# Editing a minibinder against Bursaphelenchus okinawaensis ferroxidase

The target is ferroxidase from Bursaphelenchus okinawaensis, possibly a single domain of it: MITTALRISKLLPRGRVYQFVQRAFSANLDEVKFQDLSDNEFDRISEETLQGLCEYFDELPEKVSTSSDYDVSYSMGVLTVALGQPGTYVINKQSPNKQIWLSSPVSGPQRYDYVTNHKWFYKRLGLSLHELLEKEMSQIFGQETLNLKKLEEKSS

The starting minibinder is: ESIEEKLEEIEKIVEKYNNPPFKAFFKGFLKYLAGVEDEEVKKARIEEFLEMAKEYEEAEEEEQ

The predicted pose of the binder on its target:
Amino acid sequence: MITTALRISKLLPRGRVYQFVQRAFSANLDEVKFQDLSDNEFDRISEETLQGLCEYFDELPEKVSTSSDYDVSYSMGVLTVALGQPGTYVINKQSPNKQIWLSSPVSGPQRYDYVTNHKWFYKRLGLSLHELLEKEMSQIFGQETLNLKKLEEKSS
Amino acid sequence: ESIEEKLEEIEKIVEKYNNPPFKAFFKGFLKYLAGVEDEEVKKARIEEFLEMAKEYEEAEEEEQ
């Protein structure tokens, strides 16, 4: 994400680049206003997200070849997606922070905040939850399109 | 602070609040760490989780 903003800044005249980069930087990096969710809004939205992901991963073996150890479970706000040898993704609600947390076997711990464009966004990586999952799982299952980003669009 | 000390600090926070999703996350994190060979990556990931755990603790304490 930061790399993309730097590339854009190099295409513009220097004098105007500083002021334009400040505004375009915010727009191009999806530097967005994080929503201050009520407890009820967070509970509803995060539950919809995790149930949608759970349904997606339950159906995934119909679309791609999965390990005999493949297992998906969702209980008490914790979604677990076991892939076998590649490892296990743990995706859960954290109500005190109003965040979704991800423990990725590929990239480790991440925290996602809900943003104005109806995505769960991890500001340090500049990626949404669904984008991160699609990026990593596309590598795990090959180059096939997994449509996780399209799932995010439907849920918003 | 050593890697071991940071992990102990995370564990203390996890145990203090007895939150099932937090405990599940910690278990997943430990499995992730067991597969990490690069010590600088391991340190960075532990620091990230420690920061997350401290934010969780602050949020819990503000509601109480």
């Amino acid at each position: 994400m930061i790399t993309t903003a730097l590339r854009i800044s190099k295409l513009l005249p220097r004098g105007r680049v500083y002021q334009f980069v400040q505004r375009a930087f915010s727009a191009n990096l999806d530097e967005v206003k994080f929503q201050d969710l009520s407890d009820n809004e967070f509970d509803r939205i995060s539950e919809e997200t995790l149930q949608g992901l759970c349904e997606y991963f339950d159906e995934l073996p119909e679309k791609v070849s999965t390990s005999s150890d493949y297992d998906v479970s969702y209980s008490m706000g914790v979604l677990t997606v076991a892939l076998g040898q590649p490892g296990t993704y743990v995706i859960n609600k954290q109500s005190p922070n109003k965040q979704i947390w991800l423990s990725s076997p590929v990239s480790g711990p991440q925290r996602y905040d809900y943003v104005t464009n109806h995505k769960w966004f991890y500001k340090r990586l500049g990626l949404s939850l669904h984008e991160l999952l699609e990026k990593e799982m596309s590598q795990i299952f090959g180059q096939e399109t997994l449509n996780l980003k399209k799932l995010e669009e439907k849920s918003s | 602070e050593s890697i071991e000390e940071k992990l102990e600090e995370i564990e203390k926070i996890v145990e203090k609040y007895n939150n099932p999703p937090f405990k599940a996350f910690f278990k997943g994190f430990l499995k992730y760490l067991a597969g990490v060979e690069d010590e600088e990556v391991k340190k960075a990931r532990i620091e990230e989780f420690l920061e997350m755990a401290k934010e969780y603790e602050e949020a819990e304490e503000e509601e109480q």

All structures and outcomes here are computational predictions, and none has been tested by experiment.

1. Q: Binder E48, in helix 3, rests against target P109, forms salt bridges with R111 and R124, and hydrogen-bonds to Y122. What does E48R do? A: The mutant is predicted to bind more tightly than the start and becomes the working design. R48 keeps the P109 contact and hydrogen-bonds to the target backbone at S107 and P109. It sits near the like-charged target R124, while binder R45 no longer does. The backbone bonds plausibly outweigh the lost interactions.

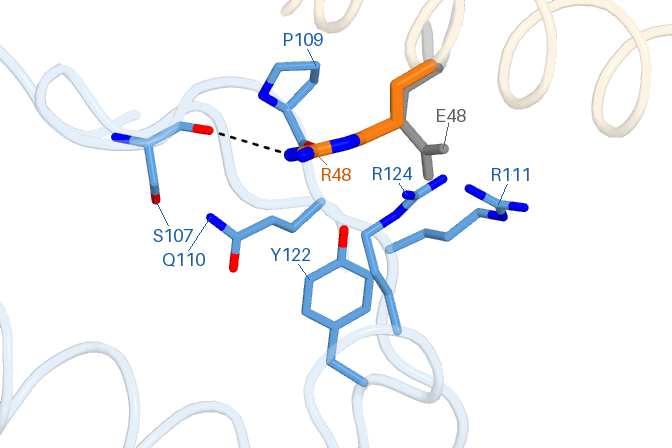
E48R, with the old side chain in gray, the new one in orange, and target residues including S107, P109, R111 and R124 in blue. The close-ups each come from a single predicted structure, whose polar contacts are dashed; only those that persist from model to model count as bonds in the text.

2. Q: Binder Y56, in helix 3, lies against target Q94, P96 and W101. How does Y56K fare? A: It underperforms the working design in silico by a wide margin and is dropped. K56 hydrogen-bonds to target Q94 and still meets W101, but loses P96, and binder E55 loses its backbone hydrogen bond with target N97. A flexible, charged chain probably covers this patch less well than a ring.

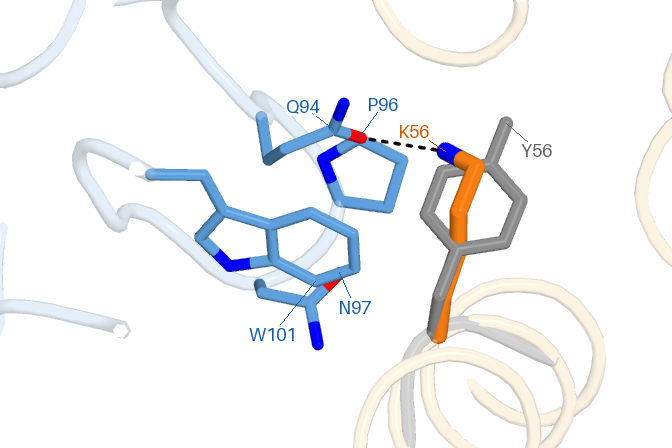
Y56K beside target Q94, P96, N97 and W101.

3. Q: Binder E63, near the end of helix 3, only grazes target P96. What follows from E63R? A: Predicted binding is about the same, and the edit is not kept. R63 makes fuller contact with P96, but this seems to add little.

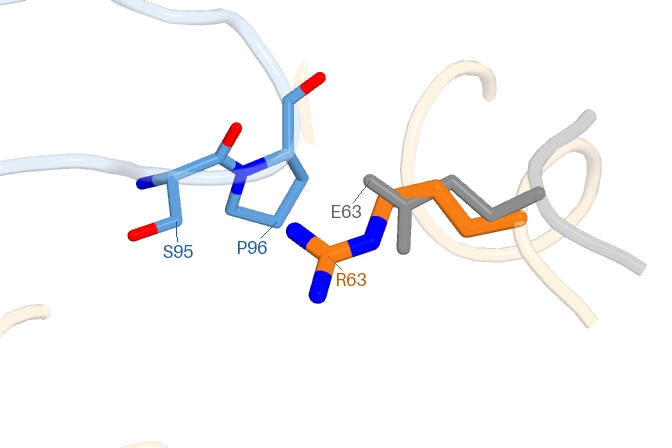
E63R with target S95 and P96.

4. Q: Binder Y32, in helix 2, contacts target loop residues P105, S107 and G108, while binder A59, in helix 3, meets target P96 and N97. What happens with Y32L and A59N? A: The mutant ties with the working design in silico, and neither edit is kept. L32 touches target S103 and P105, and N59 stays against P96 while hydrogen-bonding to N97. Binder N19 and P21 gain hydrogen bonds as E55 loses one, so gains and losses may cancel.

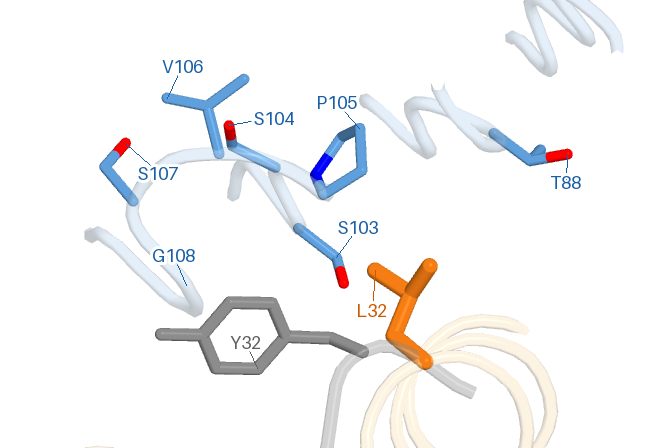
Y32L near target S103, P105, S107 and G108.

5. Q: Binder E60, in helix 3, leans on target P96. What is the effect of E60G? A: The mutant is predicted to bind more weakly, so E60 stays. Glycine hardly reaches P96. The lost side-chain contact and glycine's tendency to loosen a helix are both possible causes.

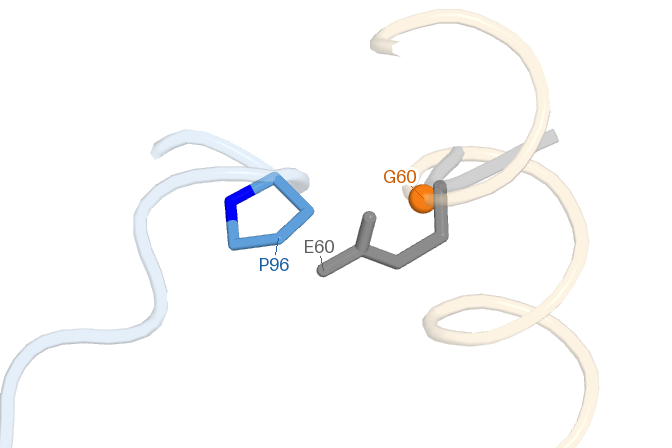
E60G next to target P96.

6. Q: Binder E63 has only a glancing contact with target P96. How does E63P compare? A: There is no appreciable change in silico, and the working design stands. P63 makes no lasting contact with the target. Proline usually disrupts helices, but probably has little to disturb this close to the chain's end.

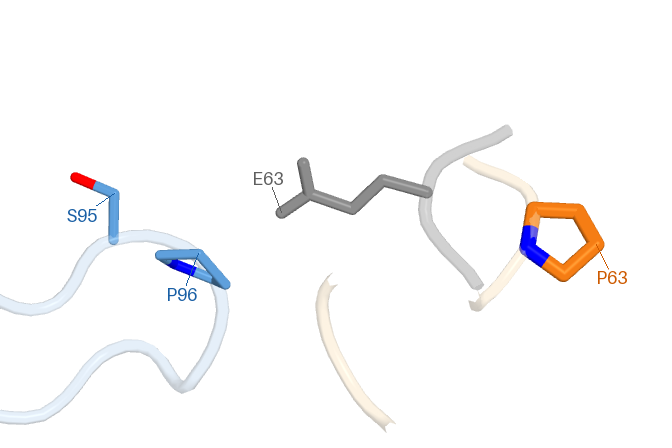
E63P with target S95 and P96.

7. Q: Binder A24, in helix 2, touches target V78. Binder E55, in helix 3, has a backbone hydrogen bond with target N97 and a salt bridge with R111. What do A24S and E55K do? A: Together they underperform in silico and are discarded. S24 still touches V78. K55 keeps the N97 bond and lies against R111 without the salt bridge. Reversing the charge beside an arginine is a likely cost, although the serine's share cannot be separated.

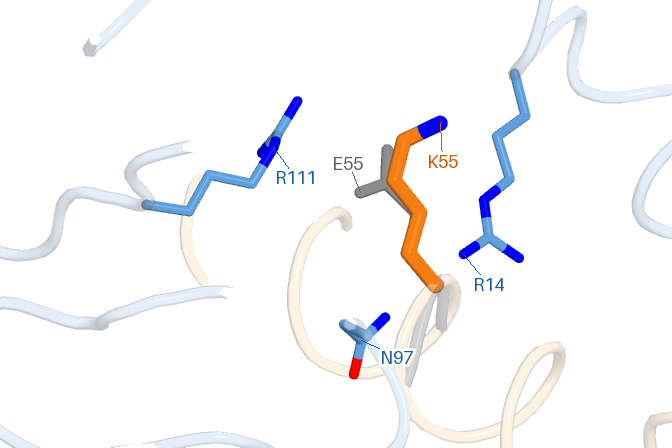
E55K near target R14, N97 and R111, with the old binder overlaid on the new pose.

8. Q: Binder R45, in helix 3, hydrogen-bonds to the backbone of target S107 and contacts P109. Binder Y56 covers target Q94, P96 and W101. What comes of R45N with Y56K? A: The mutant is predicted to bind far more weakly and is set aside. N45 retains only P109, K56 again bonds to Q94 while losing P96, and binder R48 loses its bond to the P109 backbone. Y56K is very costly alone, so it may account for the decline.

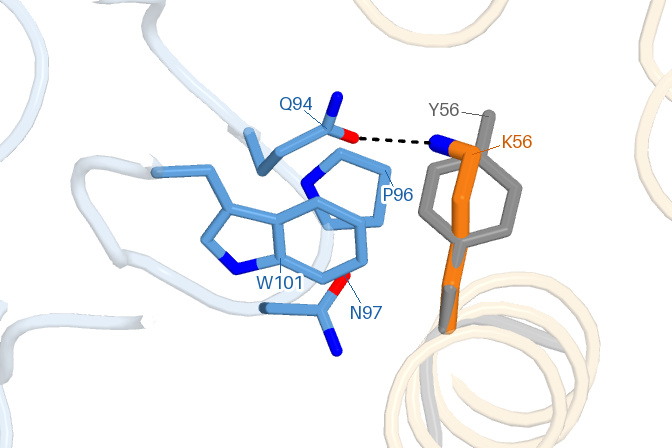
Y56K near target Q94, P96 and W101, with the old binder overlaid on the new pose.

9. Q: In helix 2, binder P21 sits against target V78 and N92, and binder G28 just brushes target V90 and S103. How do P21S and G28Y perform? A: The pair underperforms in silico and is not carried forward. S21 hydrogen-bonds to target N92, Q94 and the K93 backbone, and Y28 reaches target T80 and V90. Elsewhere, binder Y32 loses target S107 and binder Y56 loses target Q94. With so much also gained, the contacts do not clearly explain the result.

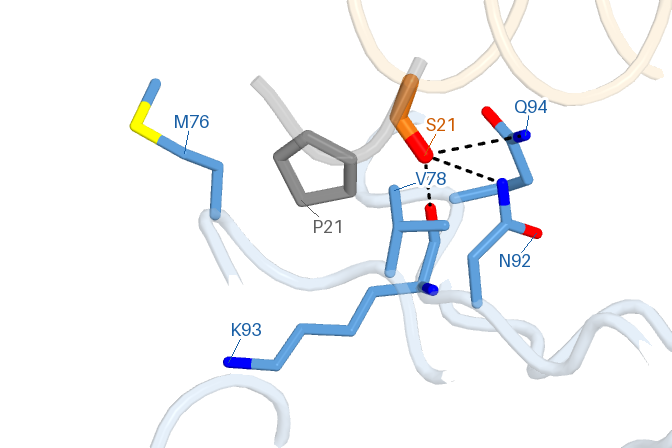
P21S among target V78, N92, K93 and Q94.

10. Q: Binder Y32 lies along target P105, S107 and G108, and binder E60 touches target P96. What results from Y32K and E60Y? A: The mutant is predicted to bind much more weakly, and both edits are dropped. It cannot be placed reliably on the target, so its contacts are unknown and neither edit can be singled out.

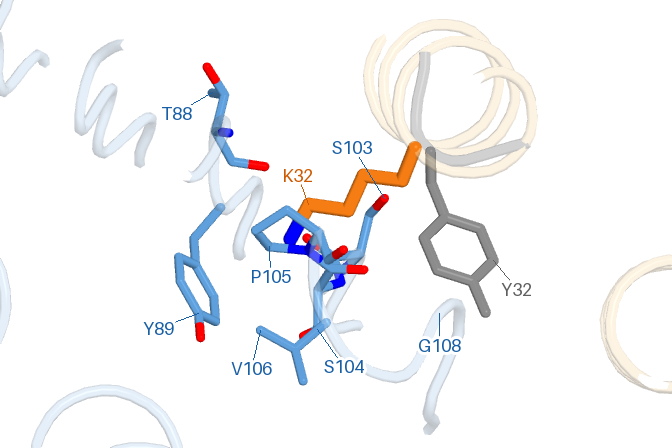
Y32K overlaid on the earlier design's pose, near target T88, S103, P105 and G108.

11. Q: Binder Y32 contacts target P105, S107 and G108, while binder E55 bonds with target N97 and pairs with R111. What about Y32N with E55D? A: This mutant outperforms in silico and becomes the working design, adding both edits to E48R. N32 hydrogen-bonds to target S103 and the T88 backbone while still touching P105. D55 preserves the N97 bond and the R111 salt bridge. Binder R45 shifts its hydrogen bond from the backbone of target S107 to that of V106. The bonds from N32 are a plausible source of the gain, but neither edit is tested alone.

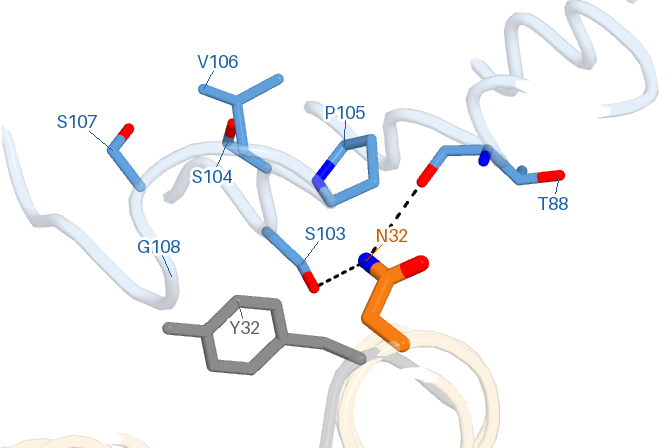
Y32N beside target T88, S103, P105 and S107.

12. Q: Binder Y56 rests on target Q94, P96 and W101. What does Y56F change? A: Predicted binding holds steady, and the working design keeps tyrosine. F56 touches the same residues. Set beside Y56K, this suggests that the ring matters and the hydroxyl is dispensable.

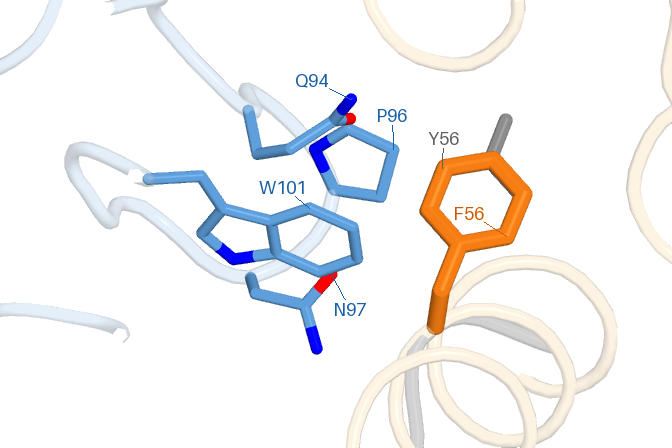
Y56F beside target Q94, P96, N97 and W101.

13. Q: Binder R45 now bonds to the backbone of target V106 and runs along S107, G108 and P109. Binder F49, a helical turn away, also meets P109. How do R45Q and F49I fare? A: They roughly match the working design in silico and are not adopted. Q45 contacts G108 and P109 without the hydrogen bond, and I49 stays on P109. That bond appears optional, and a smaller nonpolar side chain seems adequate at 49.

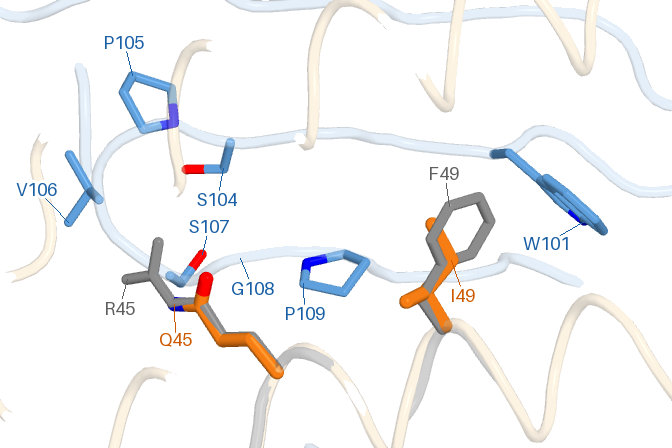
R45Q and F49I with target W101, V106, G108 and P109.

14. Q: Binder A59 touches target P96 in the working design. What is the effect of A59L? A: The mutant is predicted to bind about as tightly, so alanine remains. L59 contacts target N97 instead, while binder D55 loses its bond with N97 and binder Y56 loses target Q94. The larger side chain seems merely to trade contacts.

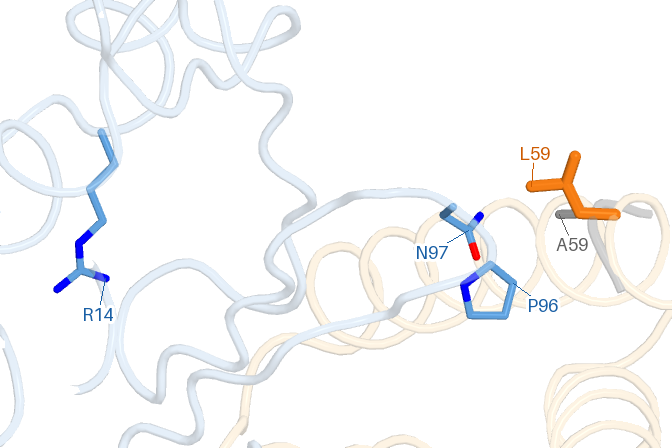
A59L near target R14, P96 and N97.

15. Q: Binder N19, in a loop, hydrogen-bonds to target Q94, and binder F49 sits against target P109. What happens with N19F and F49N? A: The mutant greatly underperforms in silico and is discarded. No dependable bound arrangement emerges. Phenylalanine's side chain cannot replace asparagine's hydrogen bonding, and asparagine is a poor substitute for a nonpolar ring, so either edit or both could be responsible.

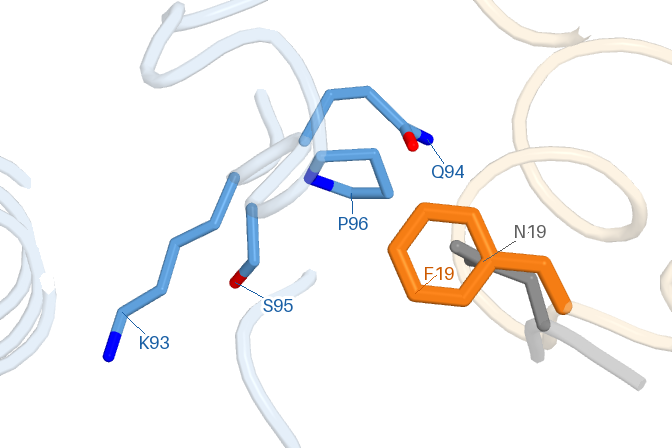
N19F overlaid on the earlier design's pose, near target K93, Q94, S95 and P96.

16. Q: At the end of helix 3, binder E62 has no consistent target contact, and E63 skims target P96. What do E62A and E63F do? A: Predicted binding is essentially unchanged, and neither edit is kept. Neither new residue settles on the target, although binder D55 comes to rest against target R111. These positions probably lie outside the useful interface.

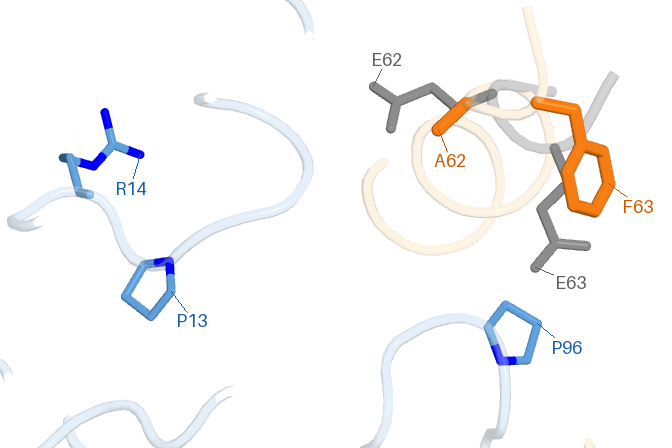
E62A and E63F with target P13, R14 and P96.

17. Q: In helix 3, binder E51 forms a salt bridge with target R111, and binder M52 nestles among target W101, P109, Q110 and R111. How do E51Q and M52K compare? A: The mutant is predicted to bind far more weakly, leaving the working design in place. Its position on the target is too uncertain to give contacts. Removing an acid near R111 and putting a positive charge into a largely nonpolar site beside it could both hurt, but their effects are not separated.

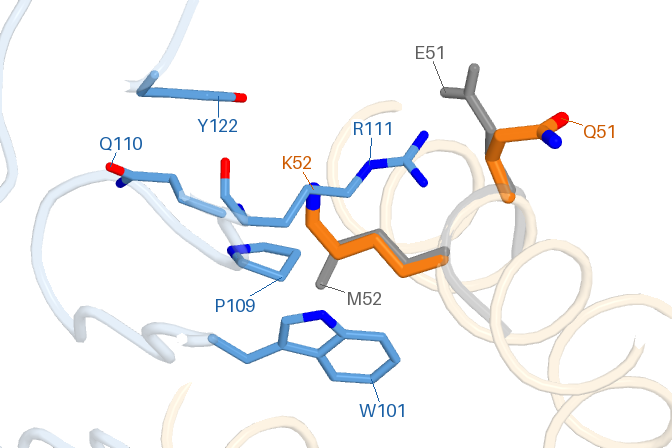
E51Q and M52K overlaid on the earlier design's pose, near target W101, P109, Q110 and R111.

18. Q: Binder F25, in helix 2, contacts target N92, W101, L102, S103 and P109, and binder Y56 contacts target Q94, P96 and W101. What follows from F25S with Y56F? A: In silico the mutant is about level with the working design, and it is not kept. S25 makes only faint contact, F56 keeps tyrosine's partners, and binder F49 gains target W101. Since Y56F alone is neutral, F25S appears tolerated here. F49 may compensate, but the contacts do not fully explain this tolerance.

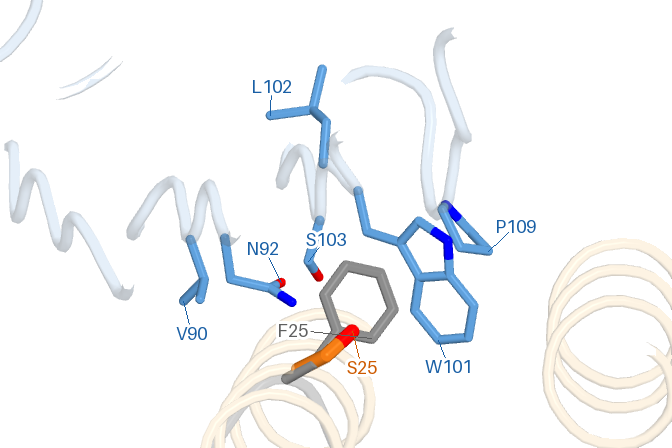
F25S among target N92, W101, L102, S103 and P109.

19. Q: Binder R45 bonds to the backbone of target V106 and touches S107, G108 and P109. How does R45W perform? A: It is predicted to bind about equally well, and arginine stays. W45 spreads along the target loop from P105 to P109 without the hydrogen bond. Broader contact may offset the lost bond.

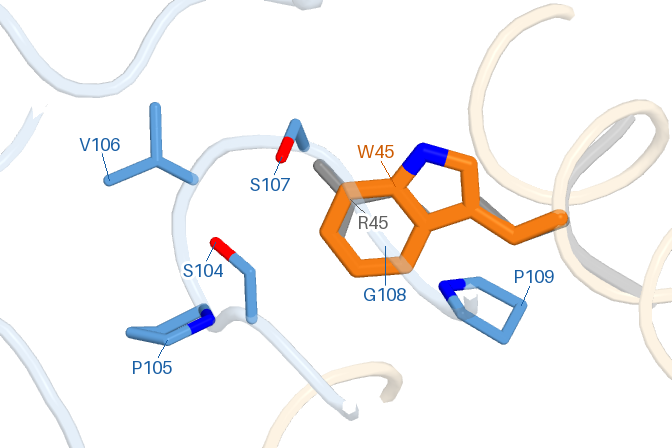
R45W along target S104 to P109.

The best design overall carries Y32N, E48R and E55D, and is predicted to bind far more tightly than the start: ESIEEKLEEIEKIVEKYNNPPFKAFFKGFLKNLAGVEDEEVKKARIERFLEMAKDYEEAEEEEQ

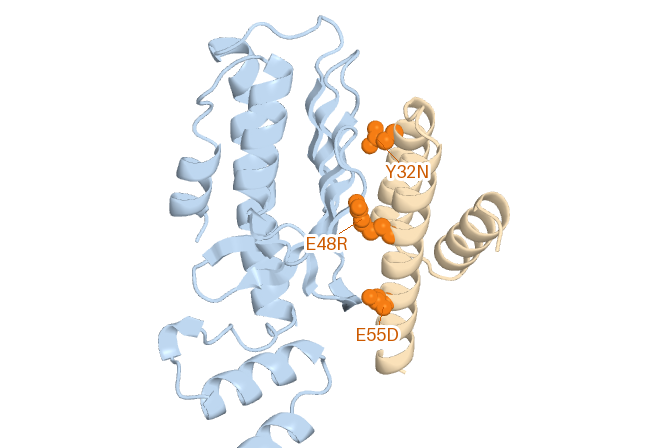
The whole final complex, with the target in pale blue, the binder in pale orange, and the side chains changed by Y32N, E48R and E55D as orange spheres.

The predictions favor a binder whose helices 2 and 3 cover target P96, W101 and P109 with nonpolar surface and add hydrogen bonds around them. The clearest preferences are arginine at binder position 48, bonding to the backbone of target S107 and P109, and an aromatic ring, tyrosine or phenylalanine, at 56. Position 60 does better with glutamate, which reaches target P96, than with glycine.

Paired edits give less certain support to asparagine at binder position 32, bonding to target T88 and S103, together with aspartate at 55. They also favor keeping an acid at 51 to face target R111, nonpolar side chains at 49 and 52, and a hydrogen-bonding residue at 19. Binder positions 45, 59, 62 and 63 look permissive, and even 25 accepts serine despite phenylalanine's extensive contacts.

The predictions argue against lysine at 56 and glycine at 60, and against the pairs A24S with E55K, P21S with G28Y, Y32K with E60Y, N19F with F49N, and E51Q with M52K. Extra contacts alone do not reliably tighten predicted binding to this target.